Researcher: The target is a YadA-like family protein from Gammaproteobacteria, possibly one domain of it. The binder is a 90-residue minibinder. These are the two starting sequences.
Target: MGAIDDRVTNLGDQMQQAFYDTNQRIDDVKKHANAGIAAAMALEAAPYLAGKYTYAVGAAYHGGENAVGVTLRKTADNGRWSLSGGVAAASQGDPSFRVGLSGSFN
Starting binder: SLHKEYEASSPKEFIRNFEELLEEVKGDPELQRDIKRGFLILTRMIRDAKRAMKNGEPLPYYPNPEDLVPEDEEVDFAEASEEFMDVMNN

The two are predicted to dock like this:
């Protein structure tokens, strides 16, 4: 095989490898997005109950990905504010987290 | 109404969100205590839920989630954060 034929073949191989790598990254992004959606779906709101810890546990499936989630809420004795936190873990990808404080000034 | 929310995509970021929340309420020791205890309760709940998902077991059920942390235990947030990192890195 001539030297020019080798260089053309090597360039073609590099281009195909780049396309393959790009498609793998797209596929990974899709799987992580689906897992993130499953994680968000698994986070169930915990109910409000003055002076109490309340909780929810959930599971979800989306696009071939599974997730579980837990939410915990502590509501003030007077019921005017609450603190809630949630953690979700999916079958792949990074877990999802939230914490929030809500209340009323009325 | 007042709404303040933090989201995180890493365990360390979540810990930093709780550290920020604890600083914002540093004038309220009872609320700080509740936040620290809630963090540890949540840590133990997700540990159990992750195990259930991994092993195909039923989701956890808690008659009283407060029982996950003894009533007389003072929660050290640095130690609770280490437990959280262990749970999330599992």
């Amino acid at each position: 095989m001539g030297a020019i034929d080798d260089r053309v073949t090597n360039l073609g191989d590099q281009m195909q490898q780049a396309f393959y790598d790009t498609n793998q990254r797209i596929d990974d992004v899709k799987k992580h997005a689906n897992a993130g959606i499953a994680a968000a779906m698994a986070l169930e709101a915990a109910p409000y109950l003055a002076g109490k810890y309340t909780y929810a546990v959930g599971a979800a499936y989306h696009g071939g990905e599974n997730a579980v989630g837990v939410t915990l809420r502590k509501t003030a004795d007077n019921g005017r504010w609450s603190l809630s936190g949630g953690v979700a873990a999916a079958s792949q990808g990074d877990p999802s987290f939230r914490v929030g404080l809500s209340g009323s000034f009325n | 109404s007042l709404h303040k929310e933090y989201e995180a995509s890493s365990p360390k970021e979540f810990i930093r969100n709780f550290e920020e929340l604890l600083e914002e309420v540093k004038g309220d020791p009872e609320l700080q205590r509740d936040i620290k205890r809630g963090f540890l309760i949540l840590t133990r709940m997700i540990r159990d839920a992750k195990r259930a998902m991994k092993n195909g077991e039923p989701l956890p059920y808690y008659p009283n989630p407060e029982d996950l942390v003894p009533e007389d235990e003072e929660v050290d947030f640095a130690e609770a954060s280490e437990e959280f990192m262990d749970v999330m890195n599992n």
What does the site look like?

Modeller: It is mostly β-strand. One target strand, F97 to G103, pairs backbone to backbone with the binder's first strand. Beside it lies a largely nonpolar face, including V68, V70, L72 and V87, which binder helix 2 covers. Y53, Y55, K74 and W81 add aromatic and charged spots. Structures and binding outcomes here are all computed, and none is measured.

Researcher: The first step pairs L21->H in helix 1 with K50->R in helix 2. Is this variant expected to keep, gain or lose binding?

Modeller: Likely to lose binding, so the parent stays. Binder L21 lightly touches target L83 and V99, and H21 does the same. R50 still rests on A89, as K50 does. Binder P60 loses its contact with V57. Histidine is more polar than leucine, which may suit these nonpolar neighbours less, but the two edits can't be separated.

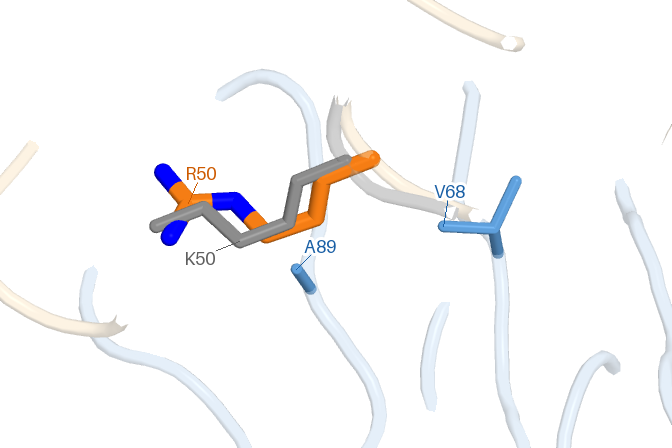
Close-up of K50->R near target V68 and A89, with the old side chain gray, the new one orange and the target blue. Throughout, dashed lines are the polar contacts of just the one model drawn; the text goes by what most predictions agree on, which may be fewer bonds.

Researcher: Next come L21->M and, in a loop, E66->I. Would you expect them to help the binder engage the target?

Modeller: No, they should hinder engagement, and the parent is kept. M21 actually sits more firmly against L83 and V99 than L21 does, and I66 keeps the contact with Y53. The listed contacts don't explain the predicted loss.

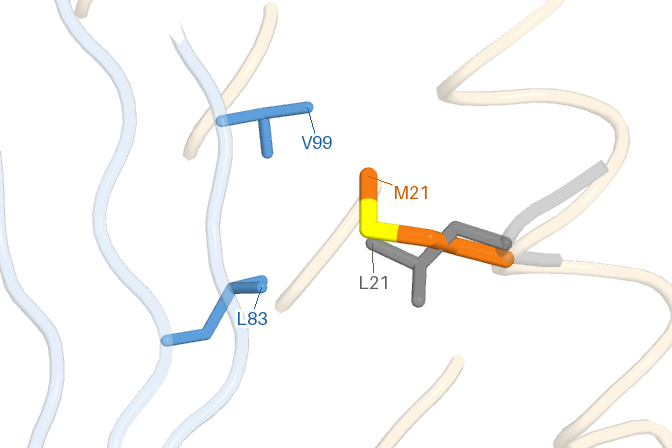
Close-up of L21->M beside target L83 and V99.

Researcher: Now two edits in strand 1, K4->E and E7->V. Suppose the parent acquires both: which direction would binding move?

Modeller: Probably nowhere; it is predicted to stay about level, and neither edit is carried forward. Residue 4 pairs with L101 through its backbone, and E4 keeps that pairing. V7 touches F97 and R98 as lightly as E7 does. The unchanged E5 gains a salt bridge with R98. A backbone bond can survive a change of side chain, which may be why so little shifts.

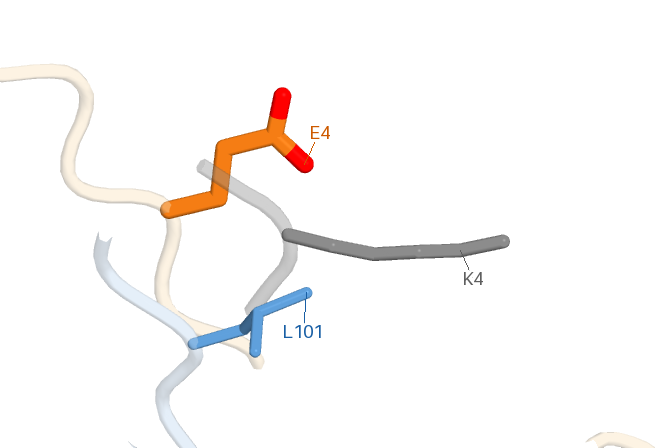
Close-up of K4->E at target L101.

Researcher: The next step joins I35->V in helix 2 with Y62->K in a loop. Would the variant keep, gain or lose binding?

Modeller: Likely to lose much of it, so both edits are dropped. In the parent, I35 lies against L83, while Y62 packs on Y55 and bonds to it through its backbone. The variant has no reliable modelled placement, so its new contacts can't be read. Lysine lacks tyrosine's aromatic ring, a plausible cost beside Y55, though the pair doesn't show which edit matters.

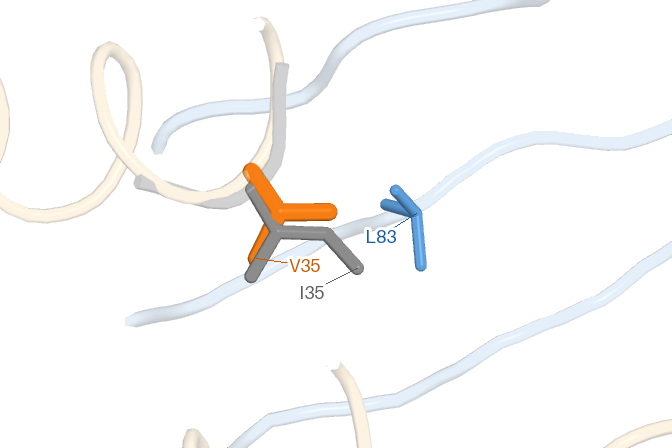
Close-up of I35->V beside target L83.

Researcher: Position 62 changes again, this time Y62->H, along with I46->T in helix 2. Do these help engagement?

Modeller: Engagement seems unaffected in the prediction, and the parent remains. I46 covers V70 and V87; the smaller T46 keeps only V87. H62 retains both the backbone hydrogen bond to Y55 and the packing on it. Histidine is also aromatic, which may help it stand in for tyrosine. P60 loses V57.

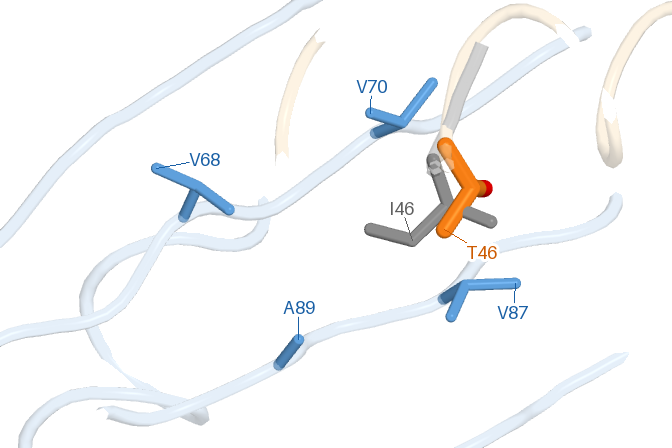
Close-up of I46->T among target V68, V70, V87 and A89.

Researcher: A single edit follows: L2->V, at the start of strand 1. Which way would binding move?

Modeller: Nowhere much; the prediction is roughly flat, and L2 stays in the parent. V2 keeps the backbone pairing with G103 and the packing on F105. Both side chains are nonpolar, which probably makes the swap mild. Binder F14 loses its contact with V99.

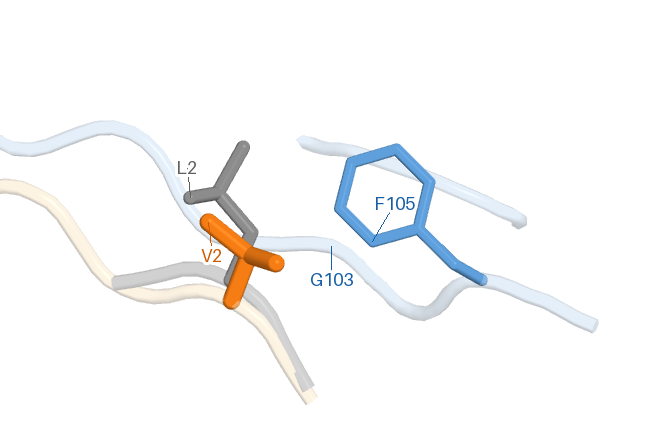
Close-up of L2->V near target G103 and F105.

Researcher: Then S1->G at the very first residue, with K50->D in helix 2. Is binding kept, gained or lost?

Modeller: Likely lost, and by a large margin, so the parent is unchanged. G1 brushes G103, S104 and F105 just as S1 does. K50 packs on A89, whereas D50 only grazes A89 and V68. L2 also loses F105, L59 loses G58 and P60 loses V57, although H3 gains a hydrogen bond to S102. Aspartate's shorter side chain may cover A89 less well, but the edits are not tested apart.

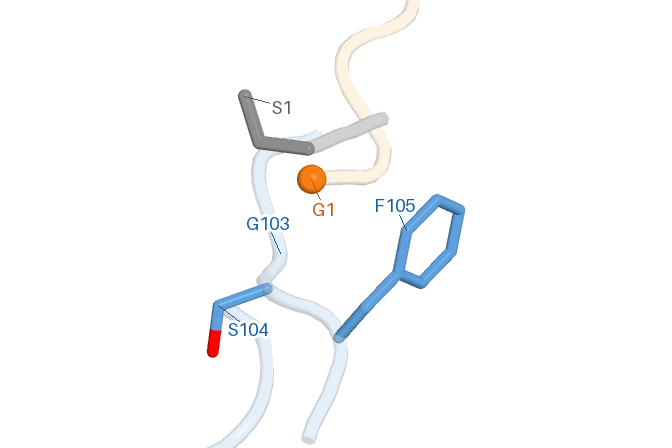
Close-up of S1->G near target G103, S104 and F105.

Researcher: What about E5->I in strand 1 together with L31->M in helix 2? Should they help the binder engage?

Modeller: Neither help nor harm is expected, and the parent carries on as it is. I5 lightly touches R98, V99 and G100, where E5 touches only the last two. M31 stays on W81, as L31 does; both are nonpolar, which fits a small effect. Elsewhere D34 packs on K74, but L2 loses F105, F14 loses V87 and L42 loses V70.

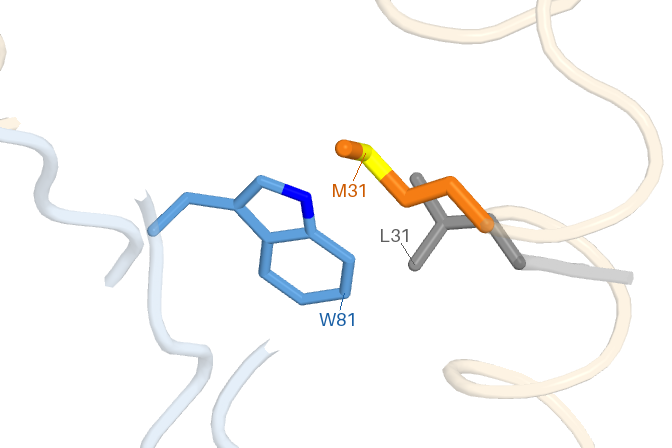
Close-up of L31->M against target W81.

Researcher: Now Y6->W, alone, in the middle of strand 1. If the parent acquires it, where does binding go?

Modeller: It most likely stays flat, and Y6 is retained. W6 keeps both the backbone pairing with V99 and the packing on it, while H3 gains a hydrogen bond to S102. One large aromatic side chain replaces another, so a similar result is reasonable.

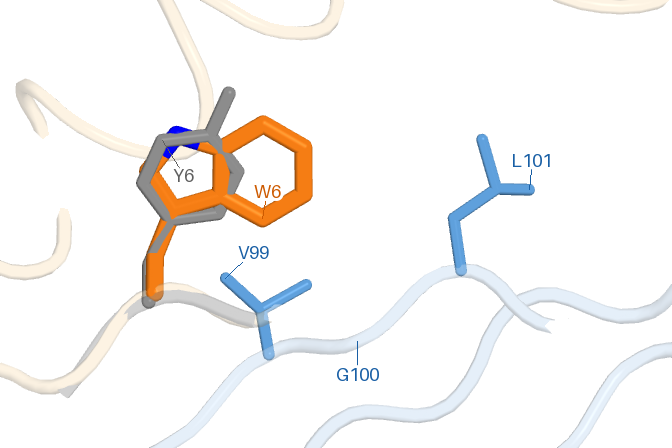
Close-up of Y6->W near target V99, G100 and L101.

Researcher: The next step combines A8->S in strand 1 with L31->V in helix 2. Keep, gain or lose?

Modeller: Likely to gain binding, so S8 and V31 both enter the parent. S8 keeps the backbone pairing with F97 but loses A8's side-chain packing there. V31 still packs on W81, and L21 now packs on V99. That extra nonpolar contact may contribute, but the gain can't be assigned to either edit.

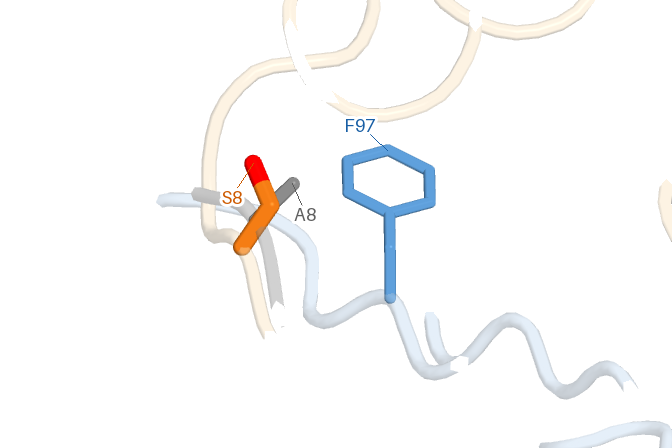
Close-up of A8->S at target F97.

Researcher: With that new parent, take L42->M in helix 2 and P65->A in a loop. Would they help engagement?

Modeller: No, they should hinder it, and L42 and P65 stay. L42 spans V70, T71, L72, G85 and V87. M42 holds L72, G85 and V87 and adds G86, but gives up V70 and T71. A65 keeps P65's contact with Y55. The reduced nonpolar cover at V70 is a possible reason, with the two edits still entangled.

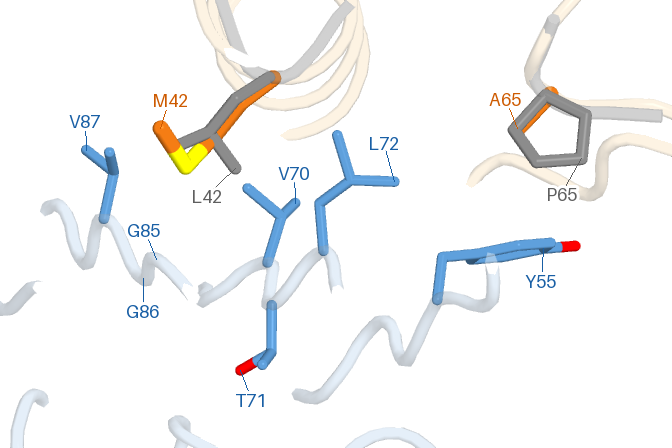
Close-up of L42->M and P65->A among target Y55, V70, T71, L72, G85, G86 and V87.

Researcher: M53->Q is next, by itself, towards the end of helix 2. Which direction?

Modeller: Upward, most likely, and Q53 joins the parent. M53 packs on N66, A67 and V68. Q53 keeps V68 and makes a hydrogen bond to N66. A polar side chain can satisfy a polar neighbour in a way methionine can't, which may explain the predicted gain. L42 also reaches G86 and P65 reaches Y53, while L59 lets go of A59.

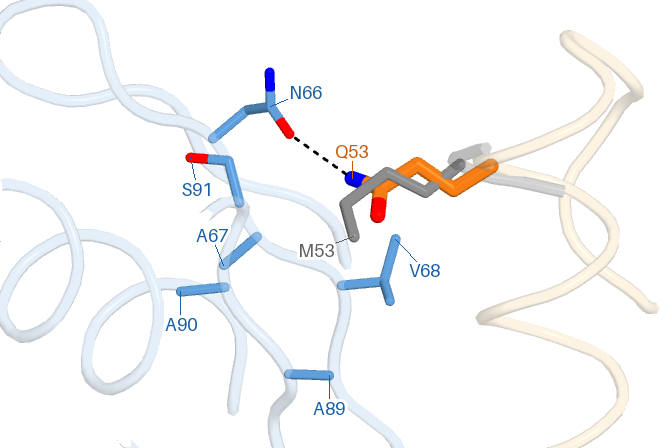
Close-up of M53->Q near target N66, A67, V68, A89, A90 and S91.

Researcher: Back to position 46, now with I46->R alone. Is binding kept, gained or lost?

Modeller: Likely lost, and heavily, so I46 remains. I46 packs on V70 and V87. The model offers no trustworthy placement for the variant, so R46 has no contacts to report. A long, charged side chain is probably a poor match for two valines.

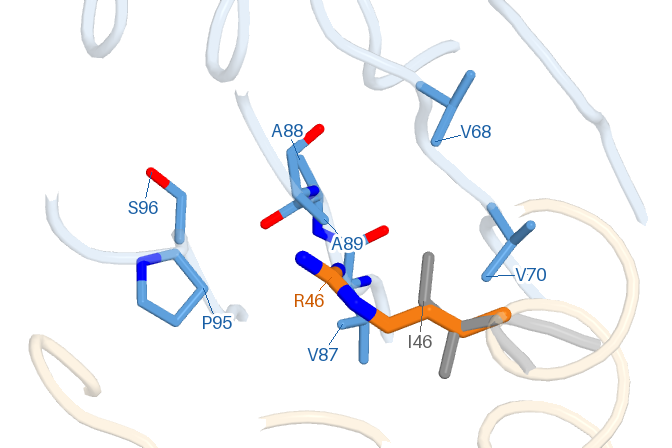
Close-up of I46->R laid onto the earlier design's pose, near target V68, V70, V87, A88, A89, P95 and S96.

Researcher: And E5->A alone, in strand 1? Does it help?

Modeller: No, it should hinder engagement, and E5 is kept. A5 touches V99 and G100 as slightly as E5 does. Elsewhere L21 gains L83 and D34 gains a salt bridge with K74, while L2 loses L101 and P65 loses Y53. These mixed changes don't account for the predicted loss.

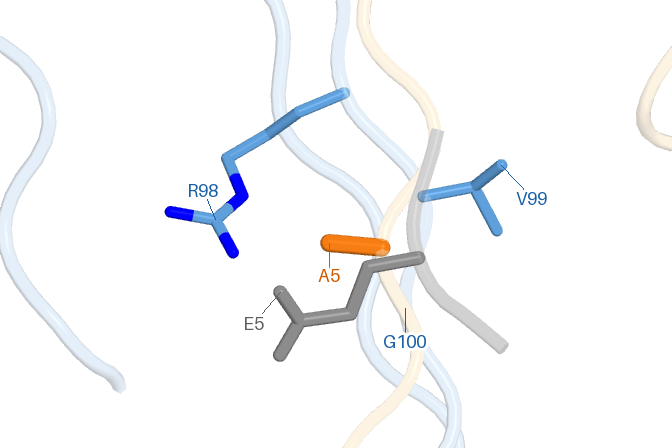
Close-up of E5->A near target R98, V99 and G100.

Researcher: Next, K4->F in strand 1 and L42->R in helix 2. Where would binding move?

Modeller: Downward, most likely, and a long way; the parent is untouched. K4 pairs with L101 through its backbone, and L42 covers V70, T71, L72, G85, G86 and V87. The variant has no dependable modelled pose, so neither new side chain can be placed. Putting a charge at 42, amid mostly nonpolar residues, is a likely problem, but F4 isn't tested separately.

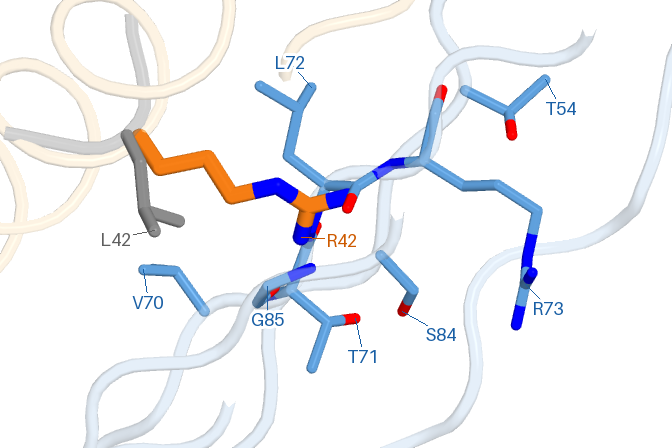
Close-up of L42->R laid onto the earlier design's pose, near target T54, V70, T71, L72, R73, S84 and G85.

Researcher: Then D34->E and G38->H, one turn apart in helix 2. Keep, gain or lose?

Modeller: Likely to gain binding, so both are carried forward. D34 bonds to Y53 through its backbone and packs on K74; E34 has a hydrogen bond to Y53 and packs on W81. G38 barely meets Y53 and L72, while the H38 side chain bonds to the backbone of L72 and packs on L72 and L83. Glycine has no side chain to offer, so H38 plausibly adds contact, though E34 may share the credit. R37 also gains a hydrogen bond to Y53 and P11 gains P95, against losses of G86 by L42 and Y53 by P65.

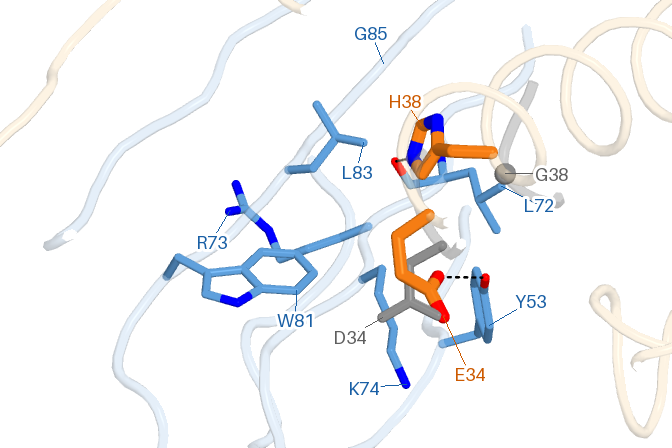
Close-up of G38->H and D34->E near target Y53, L72, R73, K74, W81, L83 and G85.

Researcher: Which design is best overall?

Modeller: This latest parent, carrying A8->S, L31->V, M53->Q, D34->E and G38->H. It is predicted to bind far better than the start.
Final binder: SLHKEYESSSPKEFIRNFEELLEEVKGDPEVQREIKRHFLILTRMIRDAKRAQKNGEPLPYYPNPEDLVPEDEEVDFAEASEEFMDVMNN

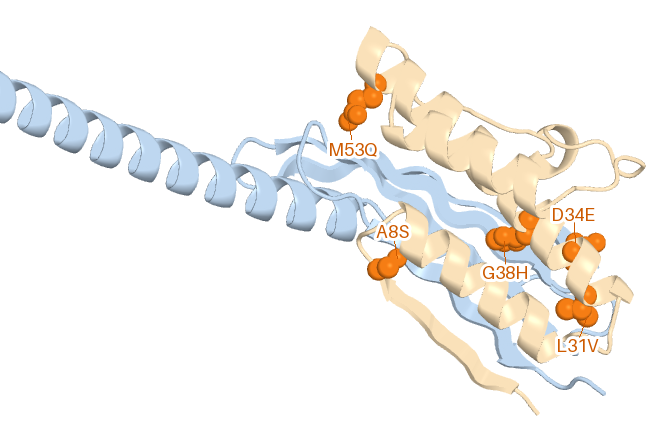
The whole final complex, with the target pale blue, the binder pale orange and the side chains that differ from the start shown as orange spheres.

Researcher: So what does this target want from a binder?

Modeller: The predictions favor three things.

First, a strand that pairs with F97 to G103. Binder positions 2, 4, 6 and 8 do this through their backbones. Valine at 2 and tryptophan at 6 look tolerable, but E5->A alone is predicted to cost binding, so light contact doesn't mean a free choice.

Second, a nonpolar helix face over V70, L72 and V87. Positions 42 and 46 carry much of it. Arginine at 46 is strongly disfavored, and arginine at 42 is suspect. Threonine at 46 appears tolerable alongside Y62->H.

Third, polar groups where the target offers partners. Q53 is the clearest case, since it is tested alone, although its bond to N66 is absent from the final model and only the V68 contact remains. E34 and H38 look useful near Y53 and L72, but only as a pair.

At 62, an aromatic residue seems the safer choice. Aspartate at 50 is best avoided, with the caution that it is only tried beside S1->G.